Scientist: The target is the flagellar protein FlgN from a Planctomycetaceae bacterium.

Target sequence: MQTLDQETALCNALEQSGREYARAIGELDVLMSVLAGGTGDEQTALQLQRLAVRTRDTEARVTPLREQWKAHGKMPGYRLREVMASQERLLGELIQRIDDIERVAREARDQLIPRIDKTTQTREMRSAYARSIRHATE

Starting binder: DDDDDSSSVSLLAFFKKIIISIILFELSEIAALYKPMYEYEKKNKGGSDGDEEMEKAAKKISKYIKKLEKLLAQ

Folding the sequences together gives this model.
Amino acid sequence: MQTLDQETALCNALEQSGREYARAIGELDVLMSVLAGGTGDEQTALQLQRLAVRTRDTEARVTPLREQWKAHGKMPGYRLREVMASQERLLGELIQRIDDIERVAREARDQLIPRIDKTTQTREMRSAYARSIRHATE
Amino acid sequence: DDDDDSSSVSLLAFFKKIIISIILFELSEIAALYKPMYEYEKKNKGGSDGDEEMEKAAKKISKYIKKLEKLLAQ
Repeated sequence: MQTLDQETALCNALEQSGREYARAIGELDVLMSVLAGGTGDEQTALQLQRLAVRTRDTEARVTPLREQWKAHGKMPGYRLREVMASQERLLGELIQRIDDIERVAREARDQLIPRIDKTTQTREMRSAYARSIRHATE
Repeated sequence: DDDDDSSSVSLLAFFKKIIISIILFELSEIAALYKPMYEYEKKNKGGSDGDEEMEKAAKKISKYIKKLEKLLAQ
């Protein structure tokens, strides 16, 4: 009786995760358009930081449900298989966008951006991200 | 090592790798569910009754995993 509820809960969480991935795909399309225009590089990096945090939070919500479902040793039903296939498709689309974003940024940079060293700002942003993740997990 | 002309491009690469690592974990978990199912069905049903859609899904996931591992190695 409880095992049916666990598979349903996992399917629901994976469907919500899929909606988050679909939103991320749309956001990356917008960000790539901004990068191609040669403006908003710092704003785009902040949005990627937020996306990384959201993606980790999504995975953290699904993980315990997946572990609970796996502990019962059952094979996935048709709904769970369907949701897994949908997630695989969405993750493939997300991979393609993520693979492209660095190339788009380099191409725009080569046209417009002066060569000034901003290494200190980069280091601080990475450190702020690391602190944010540490606080969120405690 | 890189001739990084913009700190914003370096931050993009940094967060890109974080997101890729999370996706790699998710795909590995999906693959972990498909592979034993396919092997069980193949063994227990005489080998000819495997789910063709499940086999295709597992192979596609393996290709994505290999692509992501290459991207993380750059």

Every structure and effect on binding here is computed, not measured.

Would the replacement A57H make the binder hold the target more firmly?

Colleague: Yes, far more firmly in the prediction, so it becomes the baseline. A57, in the binder's second helix, has no steady contact, whereas histidine reaches target E88 and hydrogen-bonds to it. Binder Y34 also gains a hydrogen bond to E88. Together these apparently outweigh losing binder E41's salt bridge to target R81.

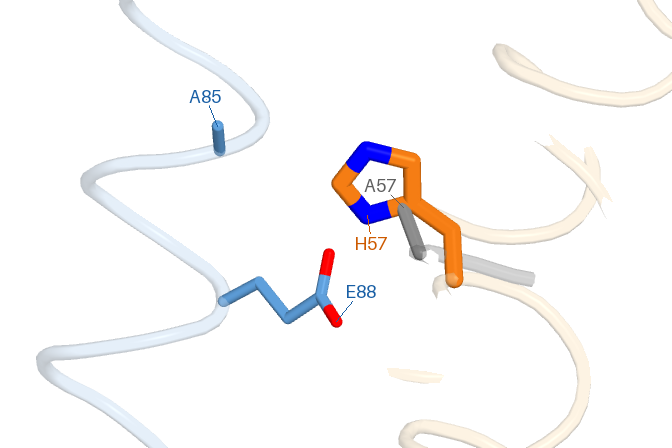
A57H near target A85 and E88, with the old side chain gray, the new one orange and target residues blue. Only one of the repeated predictions is pictured each time, with dashes for its possible hydrogen bonds; the text follows the consensus of the predictions, so the two can differ.

Scientist: Is binding enhanced by L12F, E29Y and I61P together?

Colleague: No, predicted binding is greatly diminished, and the variant cannot be placed reliably. In the baseline, binder L12 touches target L48, E29 pairs with target R66 and K70, and I61 meets target E88. Tyrosine removes a charge and proline may disrupt the second helix, but their effects cannot be separated.

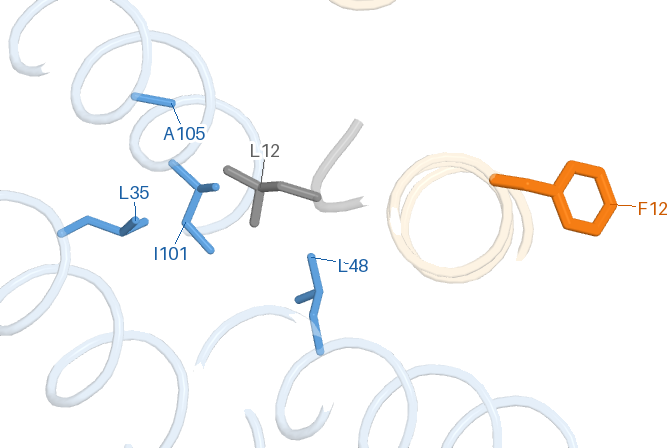
L12F laid onto the earlier pose, near target L35, L48, I101 and A105.

Scientist: What is your verdict on K17R?

Colleague: Neutral; predicted binding is flat, and the baseline stays. Neither side chain at this first-helix position makes steady contact with the target.

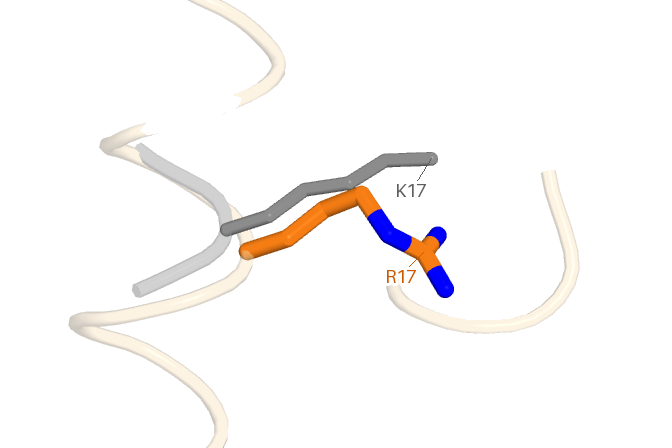
K17R, with no target residue close enough to draw.

Scientist: What do you predict for L11V, L12D and L71R?

Colleague: Complex formation is predicted to be disfavoured. The pose shifts, and binder positions 11 and 12 lose target A45 and L48, although R71 forms a salt bridge with target D99. Aspartate plausibly suits that hydrophobic patch poorly, but it is not tested alone.

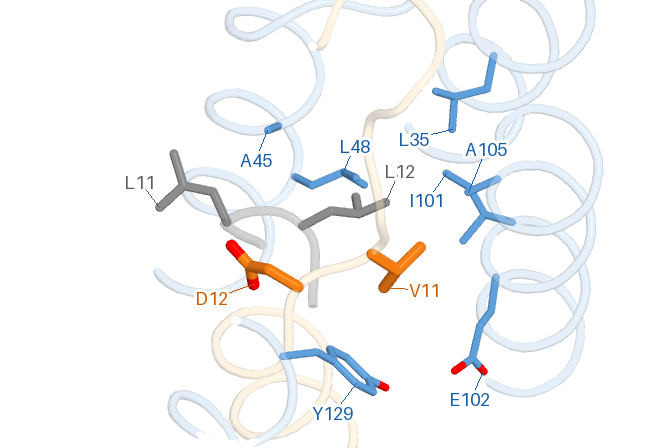
L12D and L11V near target L35, A45, L48, I101, E102 and A105.

Scientist: Would swapping the baseline for the K16T, I18P, L27F variant improve binding?

Colleague: No, it is a predicted setback. Binder K16 lies against target I98 and forms a salt bridge with E102; threonine keeps only a hydrogen bond to E102. Proline may strain the first helix, and like isoleucine it only grazes the target. Binder F27 adds target I95 to its L91 contact, without rescuing the set.

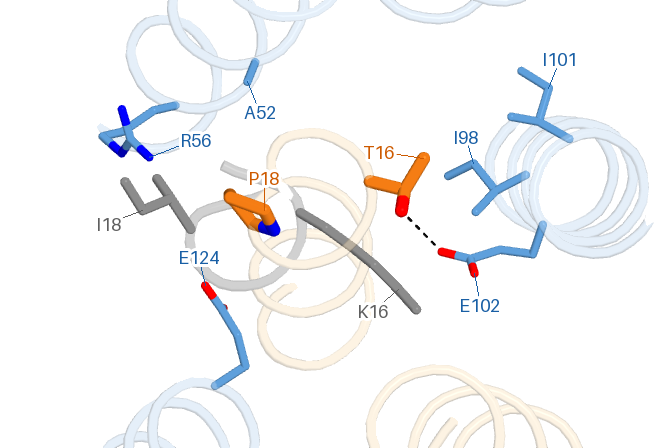
K16T and I18P near target A52, R56, I98, I101 and E102.

Scientist: Is E26R tolerated without loss of affinity?

Colleague: No, predicted affinity falls. Binder E26 pairs with target R66 but sits near the like charge of target E59. Arginine pairs with E59 instead, while binder L12, F15 and K16 lose contacts. I infer that a long, positive side chain beside R66 unsettles the helix's fit.

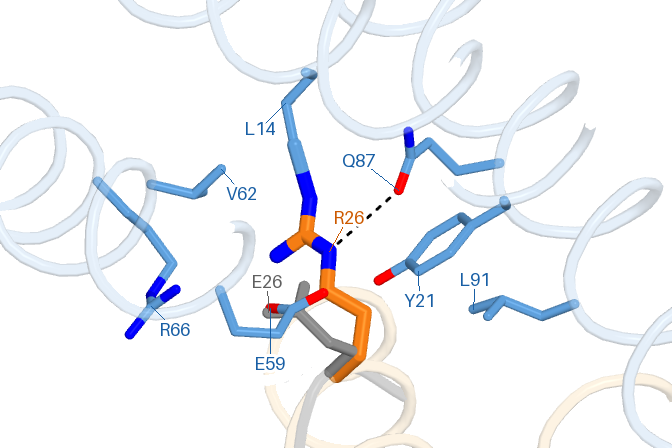
E26R among target Y21, E59, V62, R66, Q87 and L91.

Scientist: Would E29D give a firmer hold?

Colleague: No, a looser one is predicted. Binder E29 bridges to both target R66 and K70. The shorter aspartate keeps R66, loses K70 and sits near the negative target E67, so reach seems to matter as well as charge.

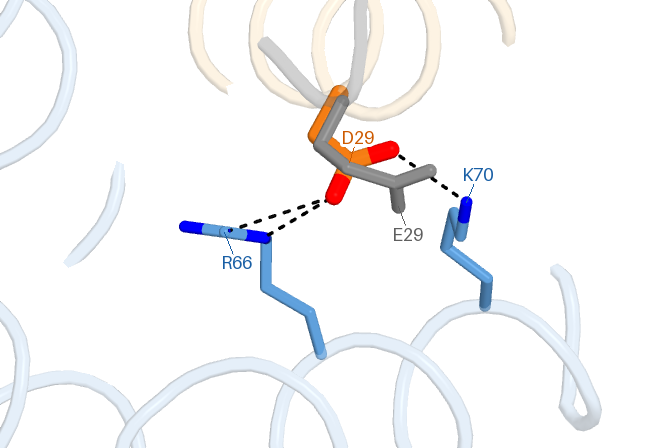
E29D beside target R66 and K70.

Scientist: Do K16R, E26S and I61V enhance binding?

Colleague: No, predicted binding is essentially unaltered, so none is kept. Binder R16 retains the salt bridge to target E102 and adds a hydrogen bond to the I98 backbone, while V61 still touches target E88. Binder S26 gives up target R66 but hydrogen-bonds to E59, so that salt bridge looks dispensable in this combination.

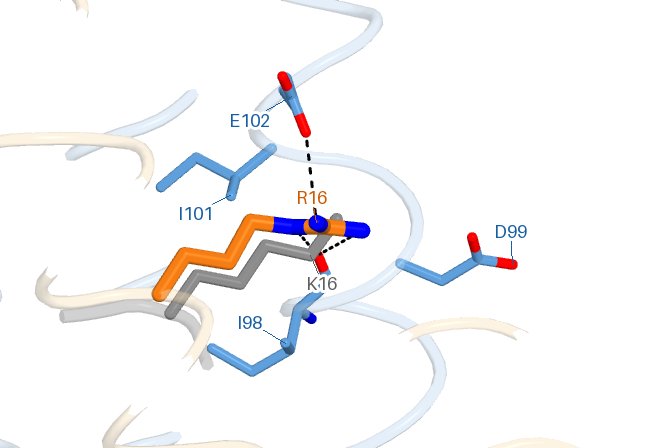
K16R near target I98, D99, I101 and E102.

Scientist: How do you judge F25K, A32E and Y34L?

Colleague: Unfavourable; predicted binding goes down. Binder K25 and E32 gain salt bridges to target E59 and K70, respectively. Leucine at 34 keeps target M84 but lacks the hydroxyl that bonded to E88. That loss may contribute, though the variant does not isolate it.

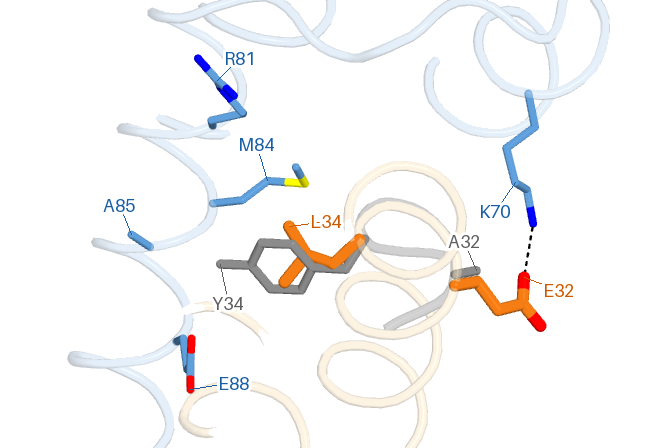
Y34L and A32E near target K70, R81, M84, A85 and E88.

Scientist: What does M37E do to complex formation?

Colleague: It is predicted to disfavour it. Binder M37 nestles against target M75, P76 and R81, while glutamate keeps only M75 and forms no salt bridge with R81. The spot seems to prefer a flexible, nonpolar chain.

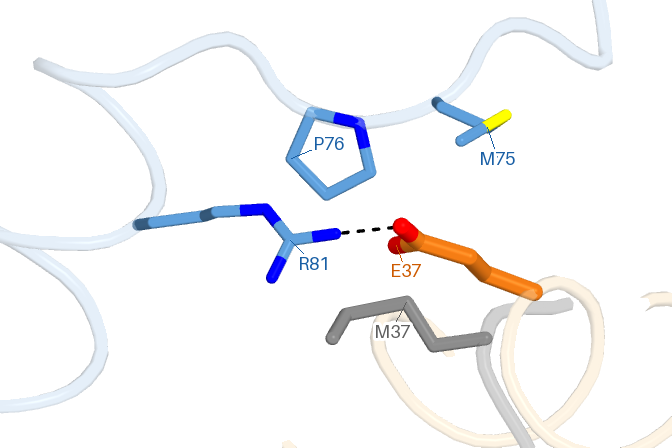
M37E beside target M75, P76 and R81.

Scientist: Would moving to L11V, I19M and K60T improve on the baseline?

Colleague: Yes, it is a predicted improvement and the new baseline. Binder M19 keeps target L51, A52 and I98, and trades L48 for T55 and L94. Binder V11 now touches L48 as well as A45, and T60 stays against target E88 without lysine's salt bridge. Better hydrophobic filling is a plausible reason, but the credit belongs to the set.

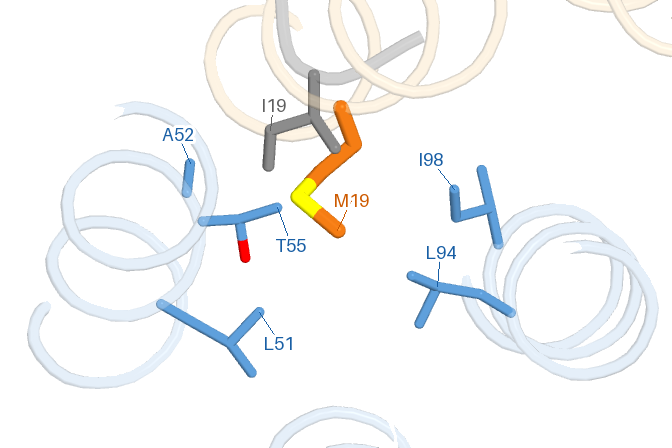
I19M, with the old binder laid onto the new pose, among target L51, A52, T55, L94 and I98.

Scientist: Are L12V, F15M and Q74R tolerated?

Colleague: Yes, with predicted affinity unchanged, so the baseline stands. Binder L12 now lies against target E102, and valine adds I101 and A105. At the binder's tail, R74 forms salt bridges with target D99 and E102, though near the positive R106. Binder M15 keeps target L48 but loses phenylalanine's contacts with L28, L51 and I98. Gains and losses may cancel.

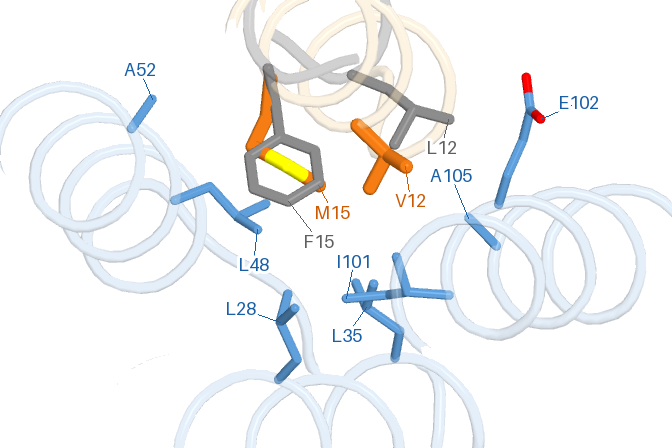
F15M and L12V near target L28, L35, L48, A52, I101, E102 and A105.

Scientist: Would Q74R alone hold the target more firmly?

Colleague: No, about as firmly in the prediction, and it is not adopted. Glutamine only brushes target E102, whereas arginine pairs with D99 and E102. Perhaps salt bridges from a mobile chain end are worth little.

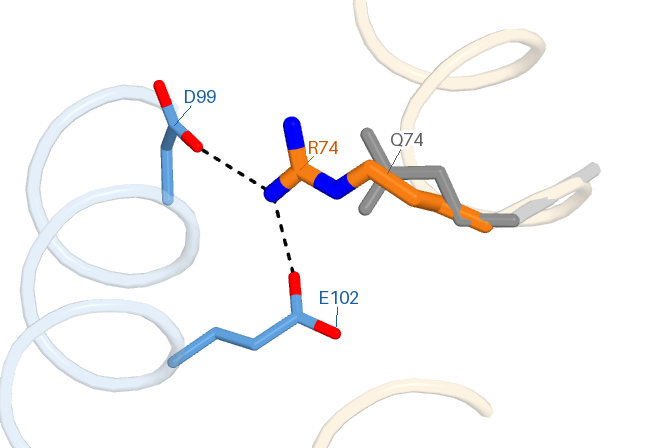
Q74R beside target D99 and E102.

Scientist: Is binding enhanced by L12V, I30L and Q74R?

Colleague: Yes, predicted binding is enhanced, and this becomes the baseline. Binder V12 and R74 make the contacts just described, and L30 settles against target M84 and E88, which isoleucine only skims. Since Q74R alone is neutral, the gain probably involves V12, L30 or both. Unlike the previous L12V variant, this one also retains binder F15.

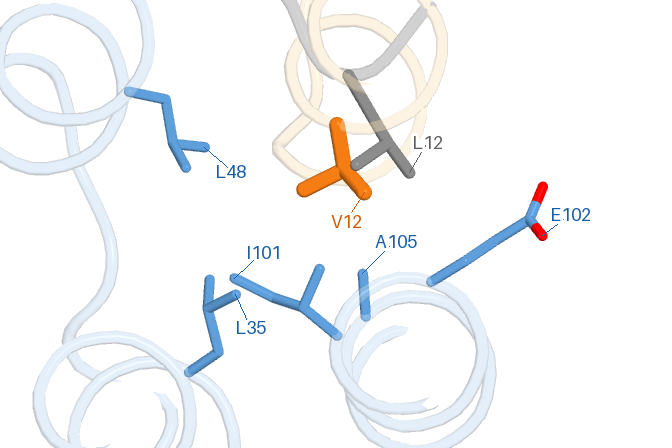
L12V near target L35, L48, I101, E102 and A105.

Scientist: What verdict do you give M19R, E26L and E29N?

Colleague: Strongly unfavourable; predicted binding drops sharply and the pose shifts. Binder R19 abandons methionine's mostly hydrophobic site for a salt bridge with target D29. Binder L26 and N29 lose the salt bridges to target R66 and K70, respectively, and make other contacts. Charging a nonpolar position while neutralising those acids plausibly disrupts the alignment.

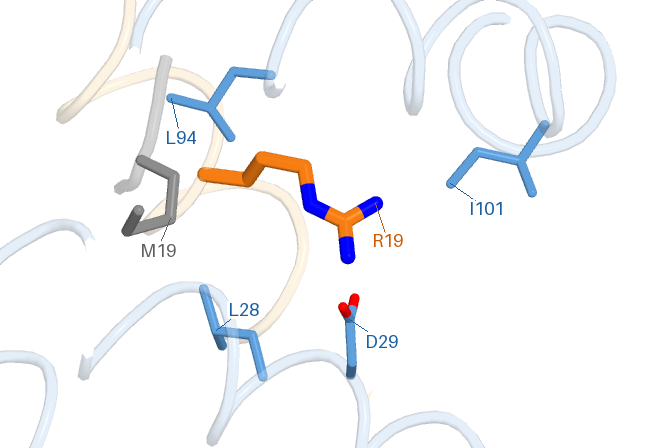
M19R, with the old binder laid onto the new pose, near target L28, D29, L94 and I101.

Scientist: What is the prediction for S8L, L27W and L33W?

Colleague: Complex formation is predicted to be strongly disfavoured. Binder L8 presses on target L35, G40, T44 and A45, where serine makes little contact. Binder W27 extends from target L91 to E88 and I95, and W33 spreads beyond target W69 and M84. Binder Y64 loses target E88. Crowding is possible, but the contacts do not explain so large a fall.

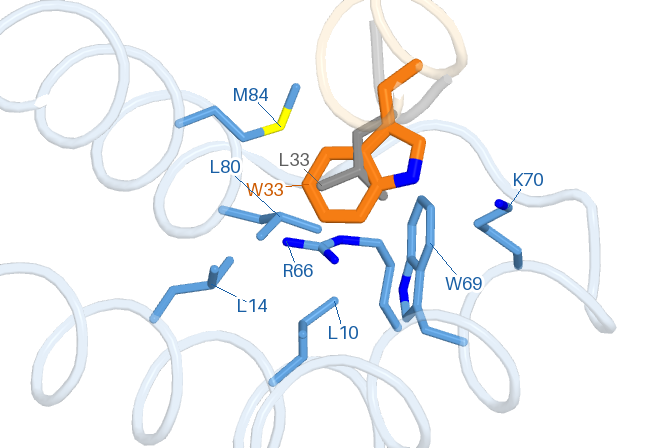
L33W among target L10, L14, R66, W69, K70, L80 and M84.

Scientist: Would switching to S8M be an improvement?

Colleague: No, it is predicted to be a lateral change. Methionine reaches target L35, G40, D41 and T44, but this extra contact near the start of the binder's first helix brings no evident benefit.

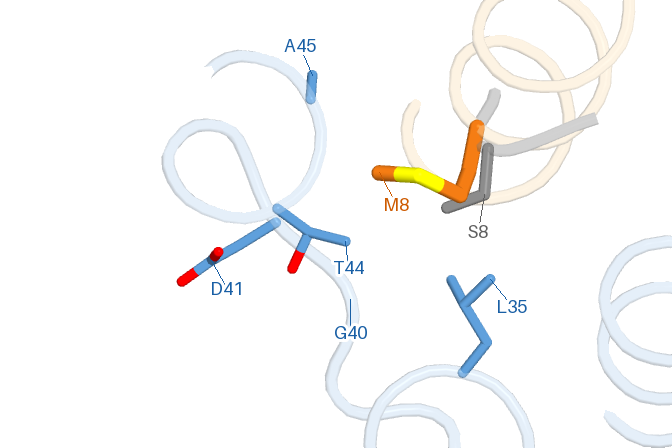
S8M near target L35, G40, D41, T44 and A45.

Scientist: Which design is best overall?

Colleague: The one carrying L11V, L12V, I19M, I30L, A57H, K60T and Q74R, which is predicted to bind far better than the start.

Final sequence: DDDDDSSSVSVVAFFKKIMISIILFELSELAALYKPMYEYEKKNKGGSDGDEEMEKHAKTISKYIKKLEKLLAR

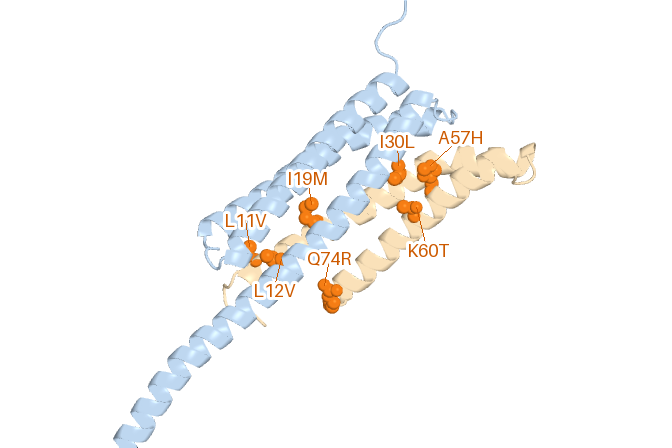
The final complex, with the target pale blue, the binder pale orange and the changed side chains as orange spheres.

Scientist: What does this target want from a binder?

Colleague: The predictions favour a nonpolar face along the first helix. Binder F15, M19 and I23 cover the target's hydrophobic stretch of L28, L48, L51, L91, L94 and I98. Valines at 11 and 12 sit at one end, and L30, L33 and M37 reach target M84, W69 and M75 at the other.

They also favour well-placed polar groups: binder H57 and Y34 hydrogen-bonding to target E88, a full-length glutamate at 29 for target K70, and lysine or arginine at 16 for target E102.

They argue against arginine at 26, aspartate at 29 and glutamate at 37. Less certainly, since these come in combinations, avoid helix prolines, charges at 12 or 19, and tryptophans at 27 and 33. Extra contacts or salt bridges alone do not ensure better predicted binding.